# Nanobody design against a bacterial acyl carrier protein

The site on this bacterial acyl carrier protein posed a mixed chemical problem. Helices presented nonpolar leucine and isoleucine side chains, while acidic residues and a loop with accessible backbone lay nearby. A binder had to cover the greasy surface without leaving polar groups short of partners. Every statement about binding here was inferred from predicted structures, and nothing was measured.

Target sequence: MNNRMKYNKVFTTLFNINDSQLNEDFTFNNVENWDSIVHLSLITELEYTFNIMFETEDILSFGSYENGMRILEKYEISFNDV

Starting nanobody (VHH) sequence: QVQLVESGGGLVQAGGSLRLSCAASRSDVSIFIMGWYRQAPGKQRELVADIAFDGRTRYADSVKGRFTIARDNAKNTAYLQMNSLKPEDTAVYYCNALLVEELLELLWGQGTQVTVSS

A model of the two together, with the target as the first chain:
């Protein structure tokens, strides 16, 4: 399973949604059930999925589905191979 | 409402040891991650070590093998054991903690000076 599929699966499983809802508007501010507890579940699941440990600033600035991929590239997780 | 109380800094000779401690003022709150950053004059603040609620740790390359971080979740307290100290470890050390309440809140301690003389 490629990195994009792993990433999407964390979101779809946690938020009980499908891939079509994952876009640039899927943000902490727009998604009603994205509260602090769900956020840290998301962070923890991504950490286990990609075997990383986020810096605290990256946890706080995660913000959205799209920005999360940009942050993960800093941890050498590439999403460019489609 | 929640404050971080730091202790344990000071002046030490190169090769010596110090133990920093950072305690949250309440033990009935949830803290996702606790850690230390340091800032030397004229430099950017850098992560030294942190420890997540589940015990996973991270260390800056410059301190690996010399520093050890631990936490006591019952007391919401973290400890940084600093061994084999070098003059380049001289900095103000700030503990921080990511508090989990209705919103995420990042708390910072007041900072503790560590000075390592050659």
């Amino acid at each position: 399973m490629n990195n994009r599929m792993k990433y999407n699966k964390v979101f779809t499983t946690l938020f009980n949604i499908n891939d079509s809802q994952l876009n640039e508007d899927f943000t902490f501010n727009n998604v009603e059930n994205w509260d602090s507890i769900v956020h840290l579940s998301l962070i923890t699941e991504l950490e286990y999925t990609f075997n990383i440990m986020f810096e605290t600033e990256d946890i706080l600035s995660f913000g959205s589905y799209e920005n999360g991929m940009r942050i993960l590239e800093k941890y050498e997780i590439s999403f460019n191979d489609v | 409402q929640v404050q971080l109380v730091e202790s344990g800094g000071g002046l030490v000779q190169a090769g010596g040891s110090l133990r920093l401690s950072c305690a949250a003022s309440r033990s009935d709150v949830s803290i996702f991650i606790m850690g230390w950053y340091r800032q030397a004059p004229g430099k950017q603040r850098e992560l030294v070590a942190d420890i997540a609620f589940d015990g996973r740790t991270r260390y800056a390359d410059s301190v690996k093998g010399r520093f050890t971080i631990a936490r006591d979740n019952a007391k919401n307290t973290a400890y940084l054991q600093m061994n084999s100290l070098k003059p380049e470890d001289t900095a103000v050390y700030y503990c921080n903690a990511l508090l989990v309440e209705e919103l995420l809140e990042l708390l910072w301690g007041q900072g503790t000076q560590v000075t390592v003389s050659s």

Numbering runs sequentially along each chain, not by an antibody scheme. At the start, binder F32 in CDR1 lay against target L40, I43 and I59. In CDR2, D54 hydrogen-bonded to target Y48, R56 formed a salt bridge with target E47, and R58 bonded to the backbone of target M53 and F54. CDR3 covered target S36, L40, T56, I59 and L60. Each trial made substitutions in the current lead, initially this starting design.

## Trial 1: A52R/D54S/V100P

The A52R/D54S/V100P variant was predicted to bind far more tightly than the starting design. In CDR2, A52 had only grazed target M53. Arginine lay against that residue, formed a salt bridge with target E47 and hydrogen-bonded to the target F54 backbone. S54 gave up the bond to target Y48, while P100 in CDR3 kept valine's contact with target L40.

The pose shifted, and binder R56 gained a bond to the target I52 backbone. Arginine's reach and positive charge plausibly suited this acidic edge, but the trial could not separate the substitutions. All three were carried forward.

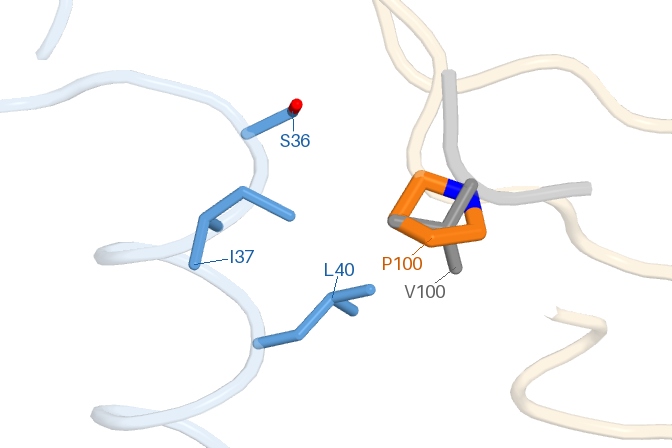
V100P near target S36, I37 and L40, with the old side chain in gray, the new one in orange and target residues in blue. Here and below, any dashes link polar atoms that lie close in one sampled model; the description keeps to bonds found in a majority of the models.

## Trial 2: L104F

Introducing L104F gave a decline in predicted binding. This CDR3 leucine had touched target S36, H39, L40 and L60, whereas phenylalanine kept only L60. Binder P100 gained a backbone bond to target S36, but the flat ring probably fitted between the helices less well than a branched side chain. L104 stayed.

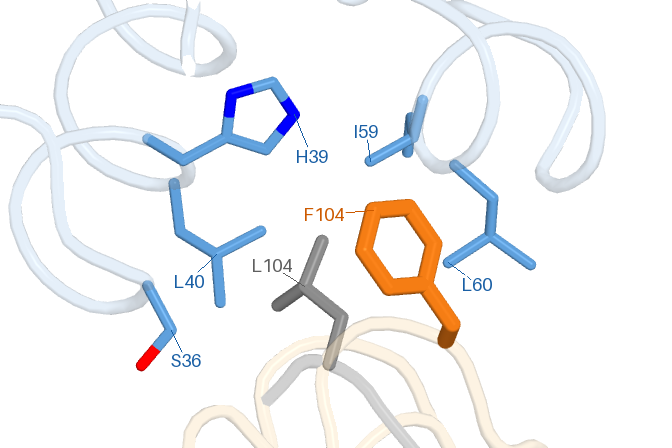
L104F near target S36, H39, L40, I59 and L60.

## Trial 3: I33V/R52T/P100T

Modelled binding deteriorated sharply after I33V/R52T/P100T. T52 still met target M53 but lost the E47 salt bridge and the F54 backbone bond. In CDR1, V33 rested against target T56, which isoleucine had only brushed, and T100 kept the contact with target L40. The lost polar bonds were a likely cause, though not an isolated one, and the variant was dropped.

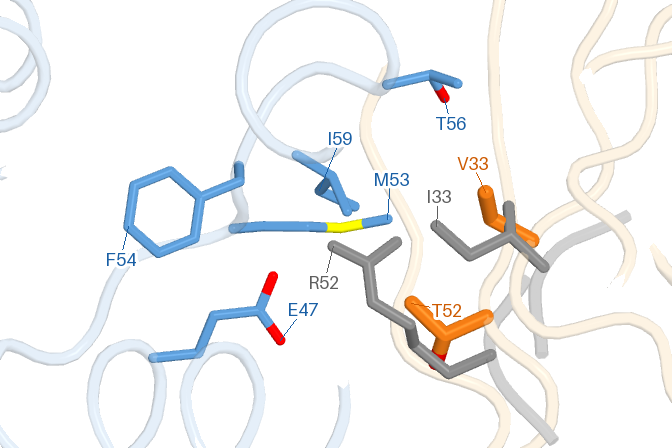
R52T and I33V near target E47, M53, F54, T56 and I59.

## Trial 4: F32Q/S54F/L106R

Per the model, F32Q/S54F/L106R probably lowered affinity by a wide margin. Q32 still touched target L40, and binder F54 was as peripheral to target Y48 as serine had been. In CDR3, R106 kept target T56 and gained a salt bridge with E57, but lost L60. Putting polar side chains over nonpolar surface may have cost more than the bridge returned. None was kept.

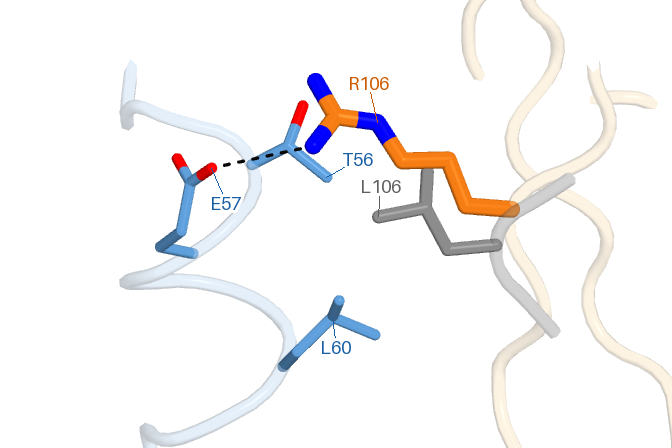
L106R near target T56, E57 and L60.

## Trial 5: F32R/R52Y/R58G

With F32R/R52Y/R58G, predicted binding went down steeply. The variant could not be placed reliably, so its contacts were unknown. It put a charge where F32 had met target L40 and removed both arginines that bonded to the target's M53–F54 backbone. Any of these could have contributed, and the current lead stood.

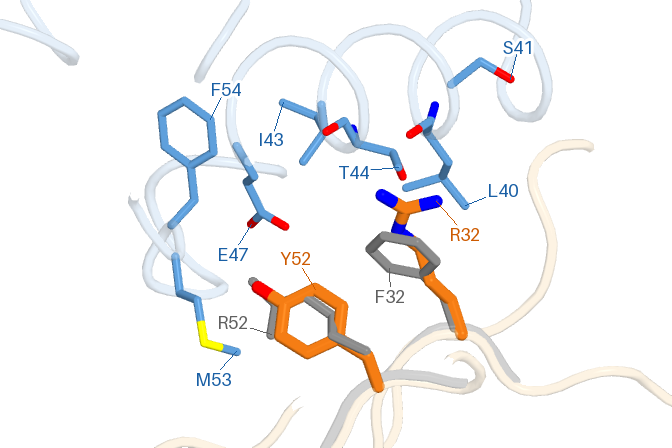
F32R and R52Y, laid onto the earlier design's pose, near target L40, S41, I43, T44, E47, M53 and F54.

## Trial 6: D50Y

D50Y greatly reduced predicted binding. Binder D50 in CDR2 had made only glancing contact with target M53, yet the tyrosine variant had no dependable docking position. The contacts did not explain this, although a bulky ring might have crowded the neighboring CDR2 side chains. D50 was retained.

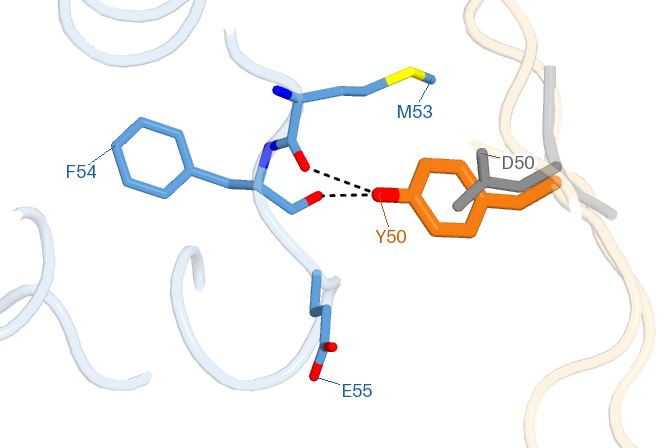
D50Y near target M53, F54 and E55.

## Trial 7: R52M

The R52M variant was computed to bind far less tightly than the current lead, and its placement was uncertain. Methionine is long and flexible, but cannot reproduce arginine's salt bridge to target E47 or its hydrogen bond to the target F54 backbone. This single substitution suggested that nonpolar contact with target M53 was not enough. R52 stayed.

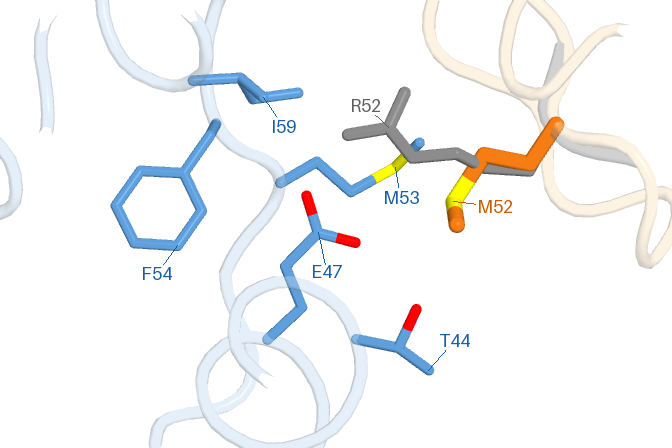
R52M, laid onto the earlier design's pose, near target T44, E47, M53, F54 and I59.

## Trial 8: F32Y

Introducing F32Y produced no real shift in predicted binding. The ring still lay against target L40, and the added hydroxyl bonded to target T44. Binder R58 also gained a salt bridge with target E55, and P100 a backbone bond to target S36. These additions brought no clear benefit, perhaps because exposed polar groups trade away bonds to water. The current lead kept F32.

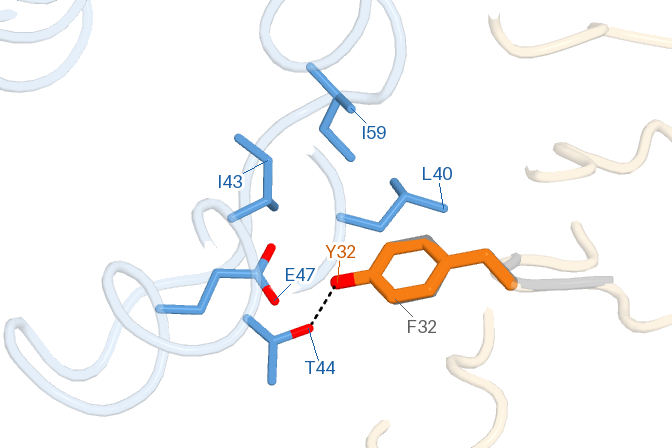
F32Y near target L40, I43, T44, E47 and I59.

## Trial 9: E101G

Predicted binding improved after E101G. This CDR3 position bonded to target S36 through its backbone both before and after. The changes came elsewhere: binder L103 reached target F28, L98 reached target T56, and R58 formed a salt bridge with target E55, while L104 lost target S36.

Glycine may have let the loop settle more comfortably, and removing a negative charge may have helped near an acidic target. The variant became the current lead.

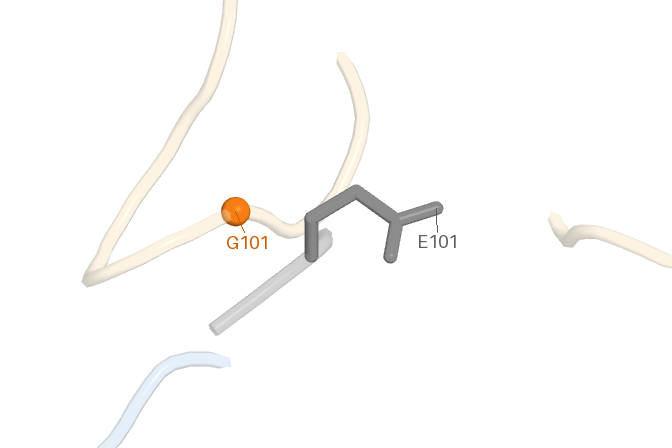
E101G, with no target residue close enough to be drawn.

## Trial 10: R52N

The model indicated that R52N lowered affinity substantially. Short, neutral asparagine hardly reached target E47 and M53 and made neither of arginine's polar bonds. Binder R58 also lost its salt bridge with target E55. Polarity alone appeared insufficient, and the substitution was discarded.

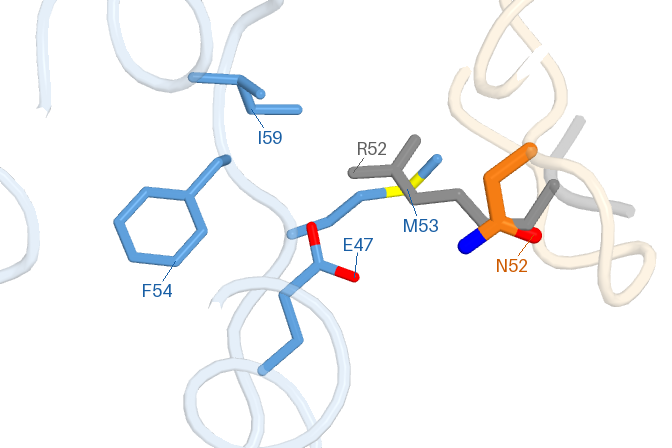
R52N near target E47, M53, F54 and I59.

## Trial 11: R52Y

With R52Y alone, predicted binding fell a long way. Tyrosine hydrogen-bonded to target E47, but the salt bridge, the M53 contact and the F54 backbone bond disappeared. Binder R56 gained contact with target E47, while F32 lost target I43, R58 lost its E55 bridge and L98 lost target L60. A neutral ring seemed unable to hold the surrounding interface as arginine had, and R52 remained.

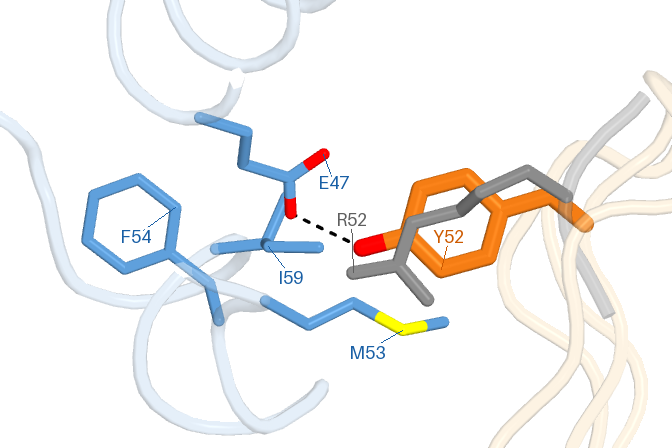
R52Y near target E47, M53, F54 and I59.

## Trial 12: R52M/R56Q/L106T

R52M/R56Q/L106T heavily reduced modelled binding and left no trustworthy arrangement of the complex. Besides removing R52, it replaced R56, which had bonded to the target I52 backbone and touched M53, and shortened L106 over target T56 and L60. R52M had been very damaging alone in trial 7, so little could be inferred about the other two. None was carried forward.

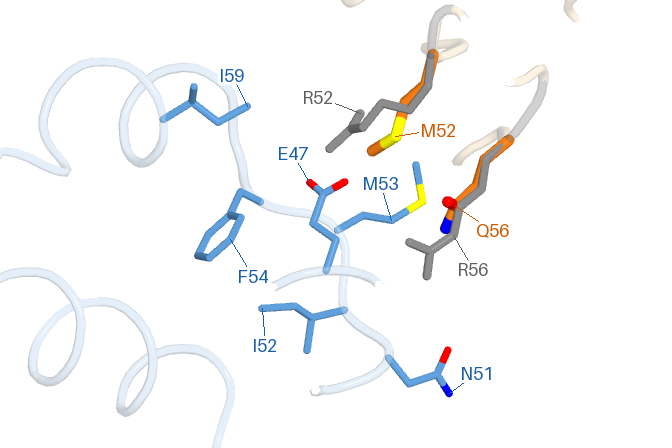
R56Q and R52M, laid onto the earlier design's pose, near target E47, N51, I52, M53, F54 and I59.

## Trial 13: R58S/G101P/L104Q

The R58S/G101P/L104Q variant was expected to bind much less tightly than the current lead, and its position on the target was unresolved. Serine lacked the reach and charge with which R58 had engaged target M53, F54 and E55. Proline restricted the backbone where G101 had bonded to target S36, and glutamine made a largely nonpolar contact polar. Their effects could not be separated, and the variant was dropped.

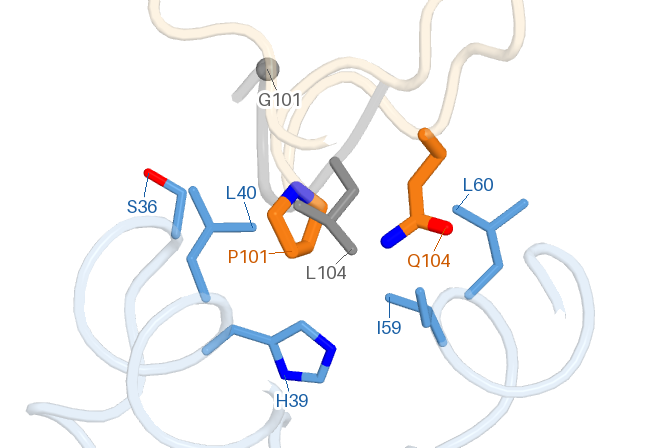
L104Q and G101P near target S36, H39, L40, I59 and L60.

## Trial 14: R52K

Introducing R52K caused a large decline in predicted binding. Lysine preserved the salt bridge with target E47 and the contact with M53, but not the F54 backbone bond. Binder F32 also lost target I43, R58 its E55 bridge, and L103 its backbone bond to target S36.

Charge alone was therefore apparently insufficient. Arginine's broad guanidinium group can donate hydrogen bonds in several directions, which probably let it engage E47 and F54 together. R52 was kept.

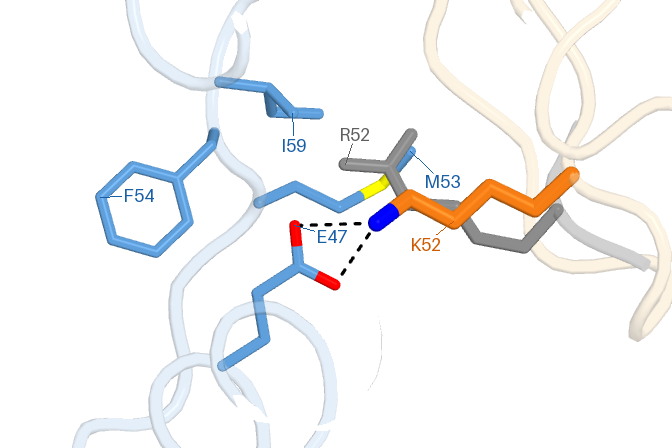
R52K near target E47, M53, F54 and I59.

## Trial 15: R52K/R56W/L103I

Computed binding deteriorated greatly after R52K/R56W/L103I. K52 again missed the target F54 backbone. W56 lay against target E47 and Y48, giving up the I52 backbone bond and M53 contact. L103 had touched target F28, D35 and H39 and bonded to S36, whereas isoleucine merely skimmed S36. Since R52K alone caused a large drop, the cost of the other two was unclear. The current lead was unchanged.

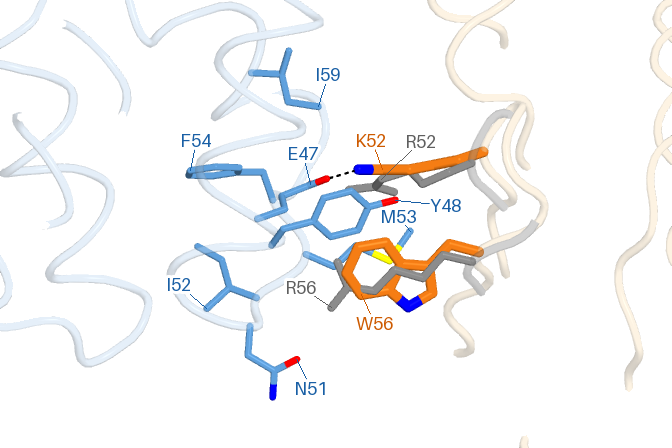
R56W and R52K near target E47, Y48, N51, I52, M53, F54 and I59.

## Trial 16: L104Q

Per the model, L104Q probably lowered affinity by a large amount. Glutamine kept contact with target H39, L40 and L60, lost I59, and added contact with S36, including a bond to its backbone. Neighboring binder L103 lost target F28 and H39 and its own S36 bond. The amide probably suited this greasy pocket poorly and disturbed the loop, so L104 stayed.

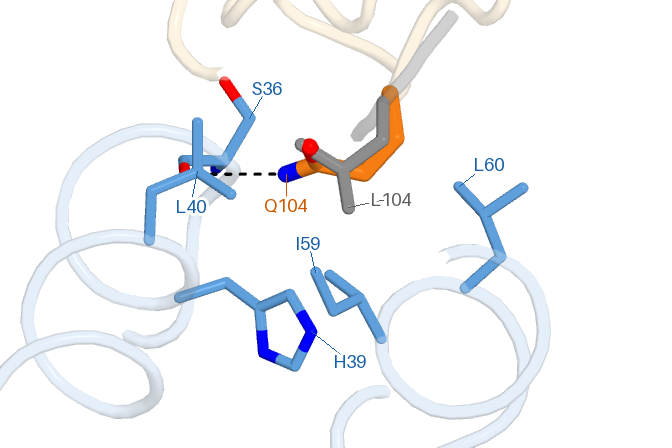
L104Q near target S36, H39, L40, I59 and L60.

## What the predictions favor

The best design came from trial 9 and carried A52R/D54S/V100P/E101G. It was predicted to bind far better than the start, with moderate confidence in its interface.

Final sequence: QVQLVESGGGLVQAGGSLRLSCAASRSDVSIFIMGWYRQAPGKQRELVADIRFSGRTRYADSVKGRFTIARDNAKNTAYLQMNSLKPEDTAVYYCNALLPGELLELLWGQGTQVTVSS

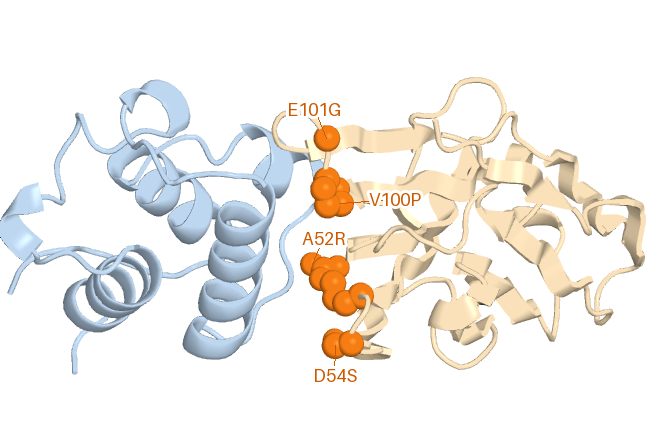
The final complex, with the target in pale blue, the binder in pale orange and side chains that differ from the start as orange spheres.

At the target's acidic edge, the predictions favored arginine at binder position 52, joining target E47 to the F54 backbone. No replacement kept both interactions, even lysine. Binder R56 and R58 extended this grip along target I52 to E55, though neither was tested alone.

Over the target helices, the predictions favored nonpolar cover from binder L98, P100, L103, L104 and L106, with the clearest evidence for leucine at 104. Phenylalanine and tyrosine served about equally at binder position 32, against target L40, and glycine was preferred to glutamate at 101.

The predictions argued against replacing binder R52, putting tyrosine at 50, or using an aromatic ring or an amide at 104. A new hydrogen bond or salt bridge was no reliable gain, especially when nonpolar contact was lost with it.